Fv variants against a Streptomyces cysteine-rich CPCC domain-containing protein

The starting design was an antibody Fv modelled against a cysteine-rich CPCC domain-containing protein from Streptomyces. All structures and binding effects described here were predicted by computation, and none was measured.

Target sequence: MRSAEDEDVCRVCGYTDGDLFFEDTWPTHIICPCCSWESGTQALGLEGTREYRGYWTGQGAPWFSPLARPKDWDLLAQLQNIPPHWR

Starting design: VH: QVQLVQSGAEVKKPGASVKVSCKGSGYTFTKKFMHWVRQAPGQRLEWIGEIFPTLNEGKYNQKFKGRVTLTVDISASTAYMELSSLRSEDTAVYYCARLQITSDTAVYFDIWGQGTLVTVSS VL: DVVMTQSPLSLPVTPGEPASISCRSSQSNPSKRRLNRLNWYLQKPGQSPQLLIYGVSNRFSGVPDRFSGSGSGTDFTLKISRVEAEDVGVYYCMQEPKTIYTFGQGTKVEIK

The predicted pose of the binder on its target:
């Protein structure tokens, strides 16, 4: 059962597929298949998260794992998933 | 070459504390999680906790909550595990281990320290 | 809590013969990216544990190809196709469900 301390949305790009980036506030060490952000070892604060997002979007928002990309993927719609604190 | 070198064996009385050190070399210490695992005589390996050096923030097995503290000294590339209020059942070999995370998200302990025997006896 | 159960706990073998070790998790991992994080470690007498297999079936660098891993869900197996004297020790499986690192009881392999 998901707890309030779980995070299933990538802080950088808003990607979600139900898998957890953080479980009980602690990183699961998975890599976002969209922007390649790794939970835990790239857990910079808000400023670092924004810097990485800027870099990633500046490169054209490439998918780290292209096979995970939805056929009708919409970058702007996905960015709306980012929790307000991480924007 | 990557190495984790631990401090030497300790003999302690019940109620005391012990602090075990683990010095990492041959890699970027601040980029990897450090874990602690112990093994009582004849028993399975038991996870104690983990710490990420730059956050200096530990996650602990609830069995040890309140008795264990993990810290790091980044300038010395050294992690520490302190266990307080020692009991005879804390007699064990204590290991540090480096967590490796691969690009396909596998997670494992690739390098282990040599172990530190802590003996708790009255 | 998740419990990892190994079978057998003691495994005497004749050199050159195969060996098989079972590891069962009390719960399956619901995560599609973490469900196959089953690792095998060997602790030789007087030594620290060393990694043999990660991600169910991947041999770590330098591990001989007589070691192989398989399994899915809750049931995993380590096989040694031809046991050698240097393979003696205690074998542990491990997973990290809910970010808690959990080992099996160990299987002691020894030459009979």
């Amino acid at each position: 059962m998901r707890s309030a301390e779980d995070e299933d949305v990538c802080r950088v790009c808003g990607y979600t597929d139900g898998d957890l980036f953080f479980e009980d506030t602690w990183p699961t060490h998975i890599i976002c298949p969209c922007c390649s952000w790794e939970s835990g070892t790239q857990a910079l604060g808000l400023e670092g998260t924004r810097e990485y997002r800027g870099y990633w979007t500046g490169q054209g928002a490439p998918w780290f794992s292209p096979l995970a990309r939805p056929k009708d993927w919409d970058l702007l719609a996905q960015l709306q998933n980012i929790p307000p604190h991480w924007r | 070459q990557v190495q984790l070198v631990q401090s030497g064996a300790e003999v302690k009385k019940p109620g005391a504390s012990v602090k075990v050190s683990c010095k990492g070399s041959g890699y970027t210490f601040t980029k990897k999680f450090m874990h602690w695992v112990r093994q009582a005589p004849g028993q399975r390996l038991e996870w104690i906790g983990e710490i990420f050096p730059t956050l200096n923030e530990g996650k602990y097995n609830q069995k040890f909550k309140g008795r264990v503290t993990l810290t790091v000294d980044i300038s010395a590339s050294t992690a520490y595990m302190e266990l307080s209020s020692l009991r005879s059942e804390d007699t064990a070999v204590y290991y540090c281990a480096r967590l490796q995370i691969t690009s396909d998200t596998a997670v494992y302990f690739d390098i282990w320290g040599q172990g530190t025997l802590v003996t708790v006896s009255s | 809590d998740v419990v990892m159960t190994q079978s057998p706990l003691s495994l005497p073998v004749t050199p050159g013969e195969p060996a098989s070790i079972s590891c069962r998790s009390s719960q399956s991992n619901p995560s599609k990216r973490r469900l196959n994080r089953l690792n095998w470690y060997l602790q030789k007498p007087g030594q620290s544990p060393q990694l043999l297999i990660y991600g169910v079936s991947n041999r770590f660098s330098g591990v001989p190809d007589r070691f192989s891993g398989s399994g899915s869900g809750t049931d995993f197996t380590l096989k040694i196709s031809r046991v050698e004297a240097e393979d003696v020790g205690v074998y542990y499986c491990m997973q990290e469900p809910k970010t808690i690192y959990t080992f099996g009881q160990g299987t002691k392999v020894e030459i009979k």

Residues are numbered sequentially along each chain, and binder residues carry the prefix VH or VL. The light chain faced an acidic stretch of the target, where CDR-L1 formed salt bridges from VL K32 to D17, VL R33 to D17 and D19, and VL R34 to E23. VL R37 hydrogen-bonded to the backbone of target T28 and H29. The heavy chain contributed mostly packing, with VH E50 and VH K59 against target W26, and VH F33, VH L99 and VH I101 around target H29.

Variant 1 introduced VL T99S into CDR-L3, and predicted binding was essentially unchanged. The threonine had rested on target T28, whereas the serine lay against target W26 and hydrogen-bonded to E23. VH V107 and VL I100 also picked up contacts with target H29 and W26, respectively. The extra contacts brought no clear advantage, so the starting design remained the current lead.

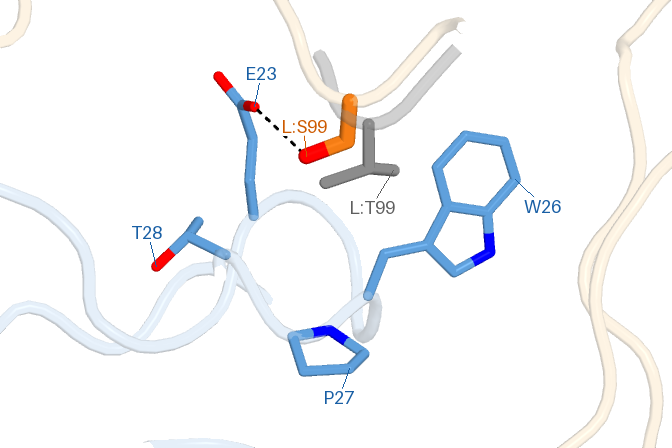
VL T99S beside target E23, W26, P27 and T28, with the old side chain in gray, the new one in orange and target residues in blue. Throughout, dashed lines are the polar contacts of just the one model drawn; only those that persist from model to model count as bonds in the text.

Variant 2 carried VL R33I in CDR-L1, which reduced predicted binding. The arginine had paired with target D17 and D19 while lying against I30 and P33. The variant could not be placed reliably, but isoleucine cannot form those salt bridges, which probably explains the loss. The mutation was dropped.

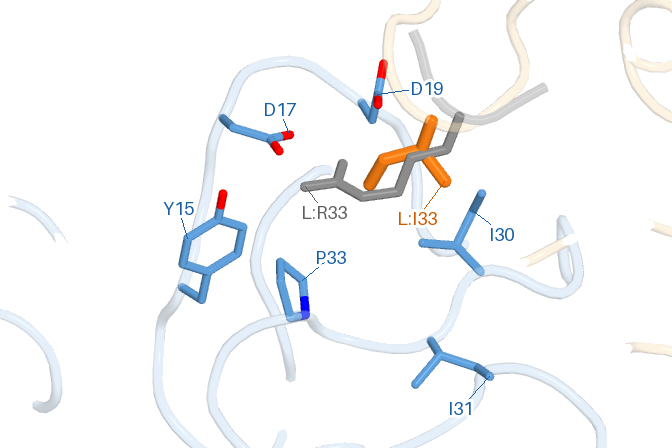
VL R33I with target Y15, D17, D19, I30, I31 and P33.

In variant 3, VH F52D in CDR-H2 improved the modelled interface. The phenylalanine had packed against target T41, and the aspartate instead formed a salt bridge with target R2. A small polar group may suit this site better than an aromatic ring, although the share owed to the charge was uncertain. This variant became the current lead.

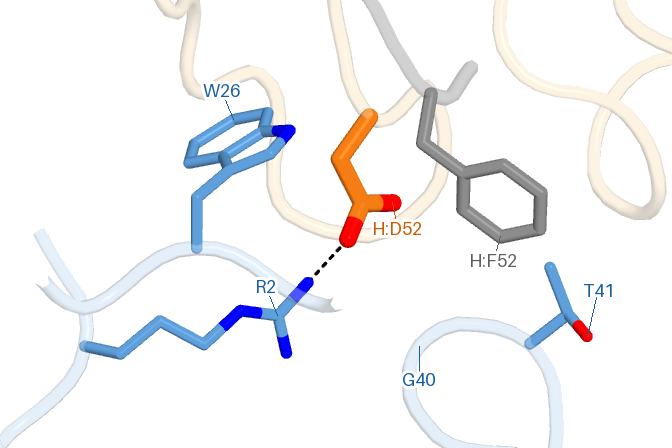
VH F52D with target R2, W26, G40 and T41.

Variant 4 added VH F33Q in CDR-H1 and gave a large predicted loss. In the current lead, the phenylalanine touched target W26, P27, H29, G40 and T41. No dependable binding geometry emerged with glutamine, whose flexible, polar side chain was presumably a poor substitute for the broad face of the ring. The phenylalanine was kept.

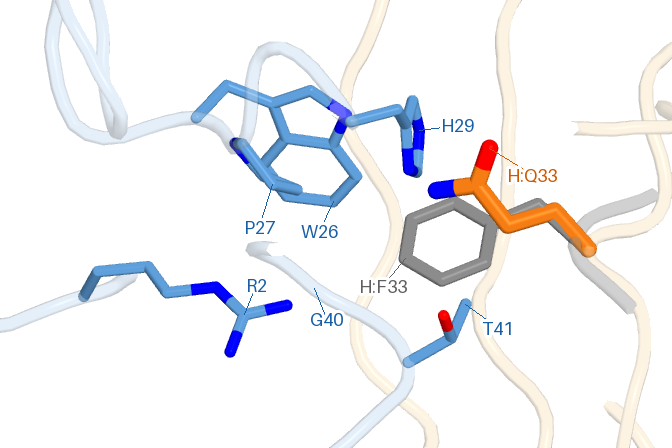
VH F33Q overlaid on the earlier design's pose, near target W26, P27, H29, G40 and T41.

Variant 5, VL S31E in CDR-L1, was predicted to weaken binding sharply. The serine had hydrogen-bonded to target D19. The variant's position on the target was uncertain, but glutamate would bring a negative charge close to that aspartate, making repulsion a likely cause. The current lead stood.

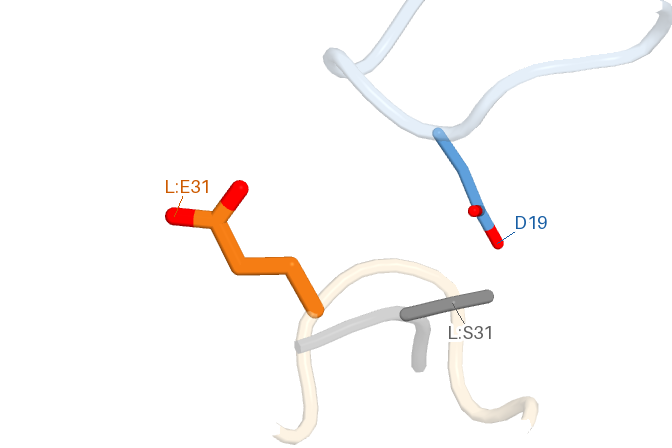
VL S31E overlaid on the earlier design's pose, beside target D19.

With VH E50W in CDR-H2, variant 6, the modelled interface deteriorated severely. The glutamate had both packed against target W26 and hydrogen-bonded to it, a natural role for a carboxylate near an indole NH. Tryptophan cannot accept that bond and may have been too bulky, though there was no trustworthy pose in which to check. The mutation was set aside.

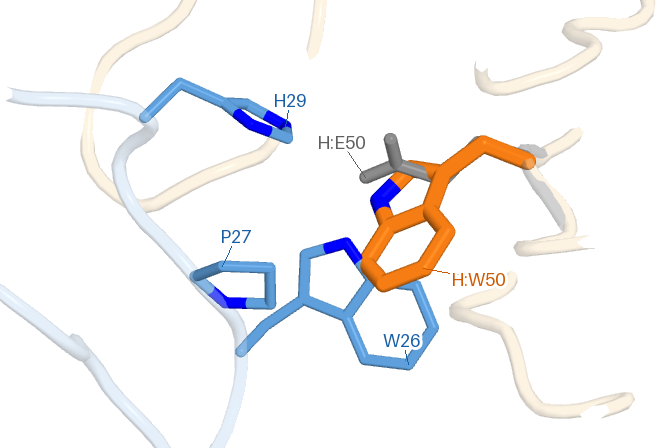
VH E50W overlaid on the earlier design's pose, with target W26, P27 and H29.

Variant 7 combined VH L55D in CDR-H2 with VL R34Q in CDR-L1, and predicted binding was greatly reduced. VH L55 had only grazed target R2, while VL R34 had formed a salt bridge with target E23 and lain along T28 and I30. The new complex could not be modelled with confidence. Losing the arginine seemed the likelier cause, but the mutations were not tested separately. Neither was kept.

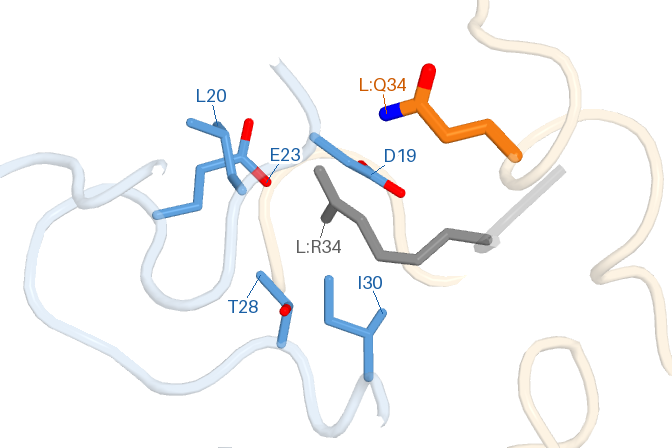
VL R34Q overlaid on the earlier design's pose, with target D19, L20, E23, T28 and I30.

Variant 8 tested VL S31K and left predicted binding about the same. The serine's hydrogen bond to target D19 gave way to lysine packing against D19 and L20, and the salt bridge to D19 passed from VL R33 to VL R34. Since a long positive side chain was tolerated, the loss with glutamate probably reflected charge more than size. The current lead retained serine.

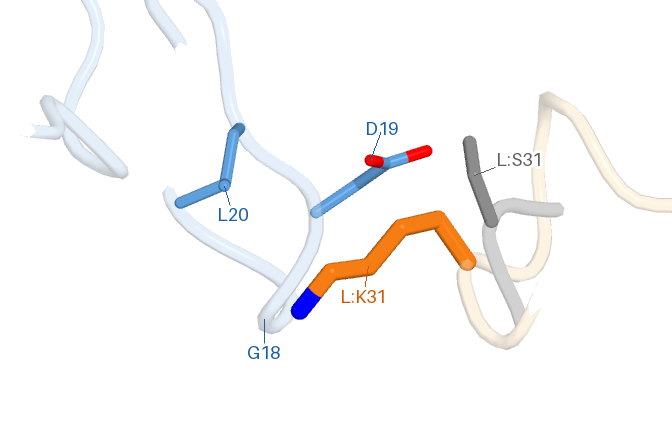
VL S31K with target G18, D19 and L20.

Variant 9 paired VL R33E with VL T99V, for a large predicted loss. The arginine had bridged to target D17 and D19, and the threonine had contacted target W26 and T28. No reliable arrangement was found for the variant. Reversing a charge beside two aspartates was the most plausible cause, consistent with VL R33I, although the valine may have contributed. Both mutations were discarded.

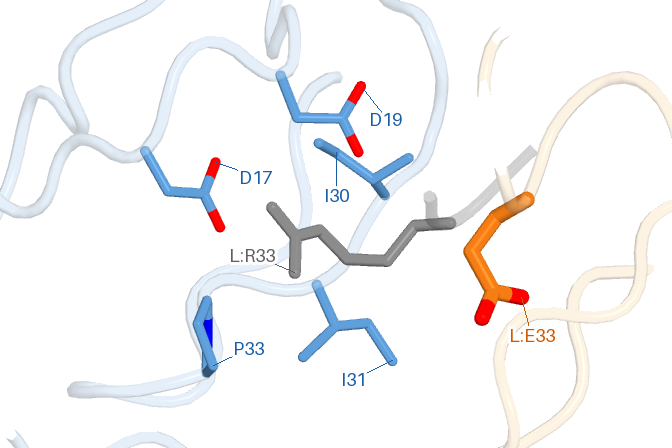
VL R33E overlaid on the earlier design's pose, with target D17, D19, I30, I31 and P33.

Variant 10 brought VH S103Y and VH T105N into CDR-H3, and predicted binding improved. The tyrosine packed against target F64, which the serine had hardly reached. The threonine had rested on target I30 and I31, and the asparagine kept the I30 contact while hydrogen-bonding to the I31 backbone. VL R33 also gained a hydrogen bond to target Y15. This comparison alone could not divide the credit, and both mutations entered the current lead.

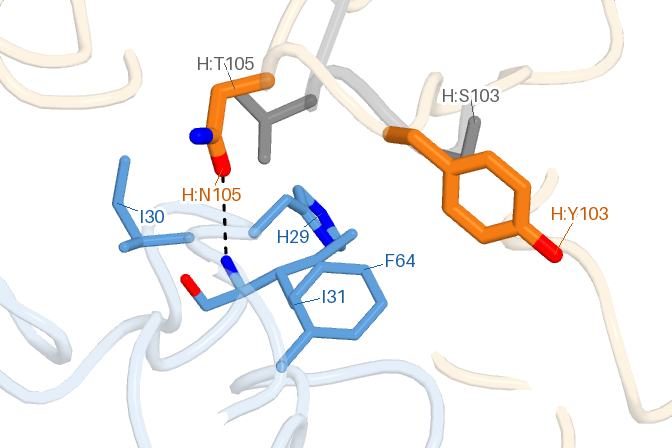
VH S103Y and VH T105N with target H29, I30, I31 and F64.

Variant 11, the reversion VH Y103S, was predicted to strengthen binding. The packing on target F64 was lost, leaving a serine that only brushed I31 and F64, so the contacts did not explain the gain. The variant became the current lead. It differed from variant 3 only by VH T105N, which isolated the asparagine as favorable, probably through its hydrogen bond to the target backbone.

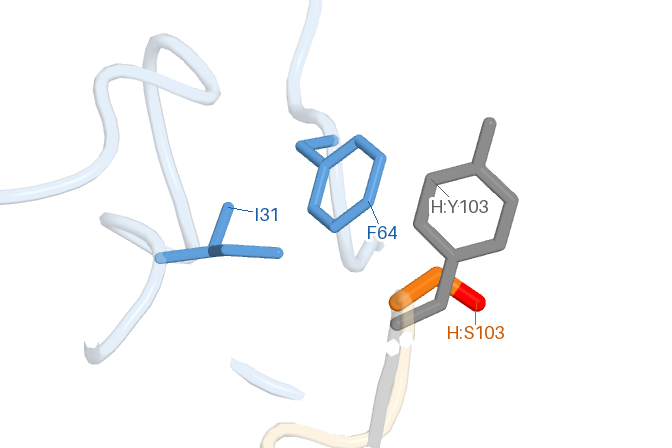
VH Y103S with target I31 and F64.

In variant 12, VH T102S in CDR-H3 made no appreciable difference to predicted binding. Threonine and serine both had only marginal contact with target I31, suggesting that the threonine's methyl group did little at the interface. The mutation was not carried forward.

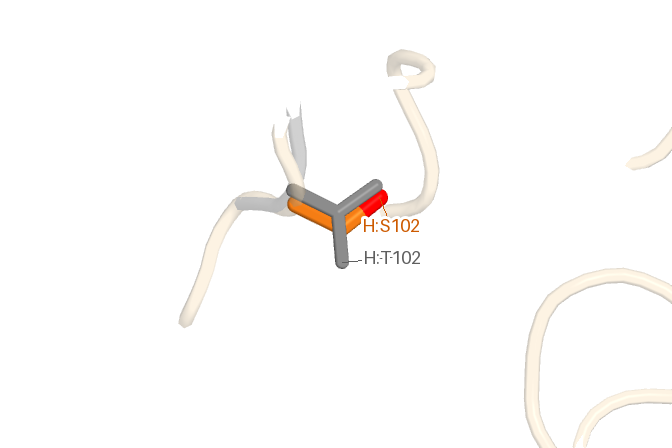
VH T102S, with no target residue close enough to be drawn.

Variant 13 carried VH F33S, and the modelled interface deteriorated markedly. The ring had covered target W26, P27, H29 and G40, whereas the serine scarcely reached H29 and T41. A new hydrogen bond from VH E50 to target H29 did not compensate. Together with VH F33Q, this pointed to a need for a large nonpolar surface here, and the phenylalanine stayed.

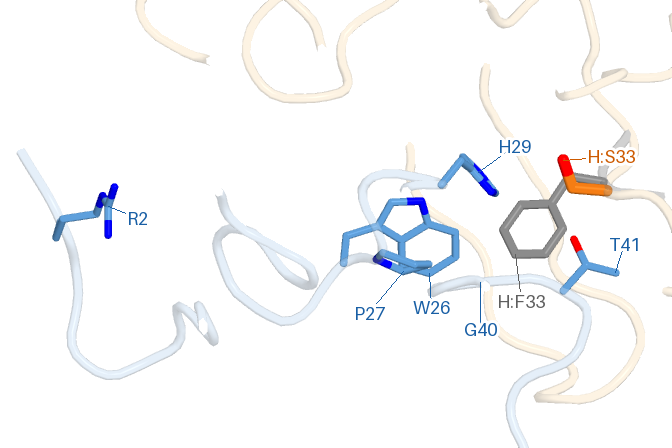
VH F33S with target R2, W26, P27, H29, G40 and T41.

Variant 14 joined VH I101T in CDR-H3 with VL P97I in CDR-L3 and produced a predicted gain. Threonine, branched like isoleucine, preserved the packing on target H29 and E38 and added a hydrogen bond to E38. Neither residue at VL 97 made steady contact with the target. Elsewhere, VL K32 gained a backbone hydrogen bond to target D19, VL R33 lost its salt bridge to D19, and VL T99 lost contact with target T28. The bond to E38 offered a plausible explanation, but replacing a proline could also have altered the loop. The pair went into the current lead together.

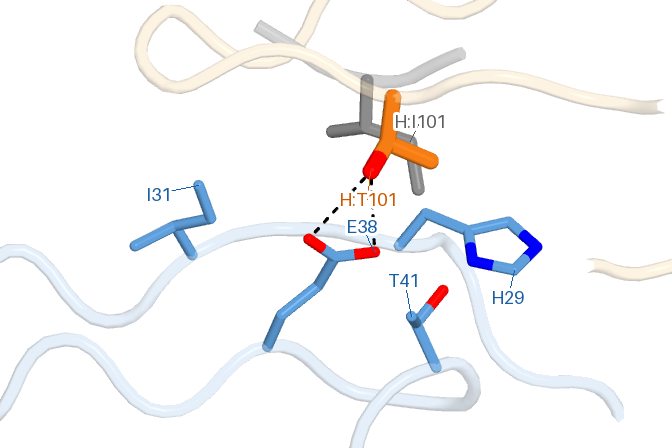
VH I101T with target H29, I31, E38 and T41.

Variant 15, with VH K31D in CDR-H1 and VL I100L in CDR-L3, reduced predicted binding. Lysine and aspartate alike only skimmed target T41, and neither residue at VL 100 held a steady contact. Direct contacts therefore did not account for the loss or show which mutation caused it. Neither was retained.

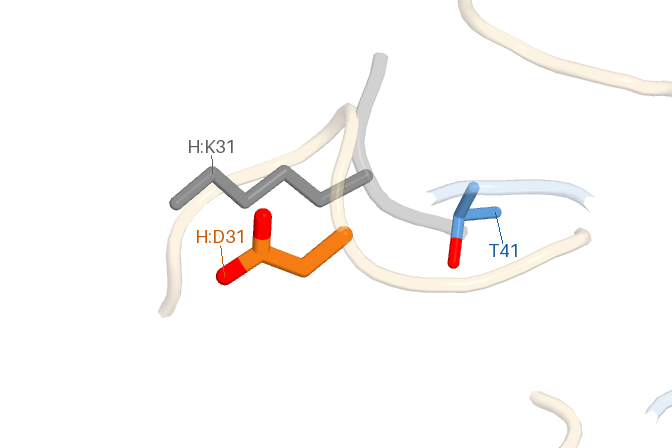
VH K31D beside target T41.

Variant 16 combined VH D52N with VH T102S, and predicted binding was effectively unchanged. In the current lead, VH D52 packed against target W26 and no longer showed the salt bridge to R2. The asparagine touched W26 only lightly, and VH 102 stayed at the fringe of target I31. Since VH T102S had been neutral alone, the negative charge at VH 52 appeared dispensable. The current lead was kept.

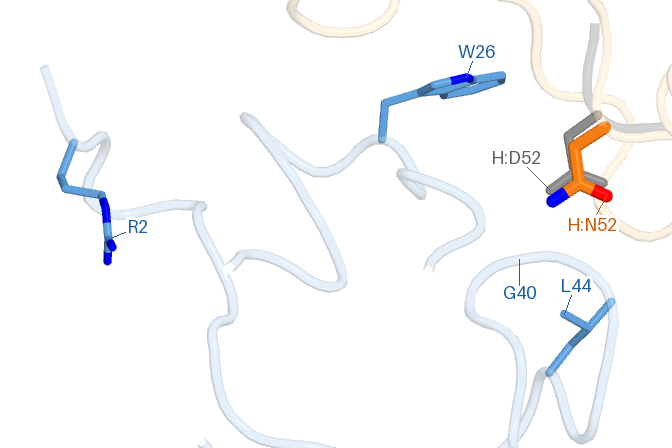
VH D52N with target R2, W26, G40 and L44.

The best design overall was variant 14, which carried VH F52D, VH I101T, VH T105N and VL P97I. Its predicted binding was greatly improved over the start, and its interface with the target's loops was modelled with confidence.

Final design: VH: QVQLVQSGAEVKKPGASVKVSCKGSGYTFTKKFMHWVRQAPGQRLEWIGEIDPTLNEGKYNQKFKGRVTLTVDISASTAYMELSSLRSEDTAVYYCARLQTTSDNAVYFDIWGQGTLVTVSS VL: DVVMTQSPLSLPVTPGEPASISCRSSQSNPSKRRLNRLNWYLQKPGQSPQLLIYGVSNRFSGVPDRFSGSGSGTDFTLKISRVEAEDVGVYYCMQEIKTIYTFGQGTKVEIK

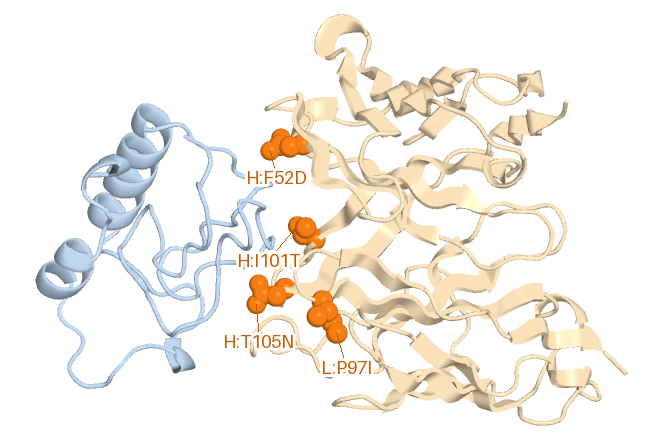
The whole final complex, with the target in pale blue, the binder in pale orange and side chains that differ from the start as orange spheres.

Against this target, the predictions favored a positively charged CDR-L1 facing the acidic residues D17, D19 and E23. VL K32 and VL R33 paired with target D17, VL R34 paired with E23, and VL R37 held the backbone of T28 and H29. VL 31 accepted either serine or lysine. On the heavy chain, the predictions favored the aromatic ring of VH F33 against target W26, P27, H29 and G40, with VH E50 as a hydrogen-bond partner for W26.

Around that core, compact polar side chains fared best: aspartate or asparagine at VH 52, asparagine at VH 105 to reach the backbone of target I31, and serine over tyrosine at VH 103. Threonine at VH 101, beside target E38, was supported only in combination with VL P97I. The predictions argued against acidic residues at VL 31 or VL 33, removal of the contacting CDR-L1 arginines (most clearly VL R33), polar replacements for VH F33, and a bulky ring at VH 50.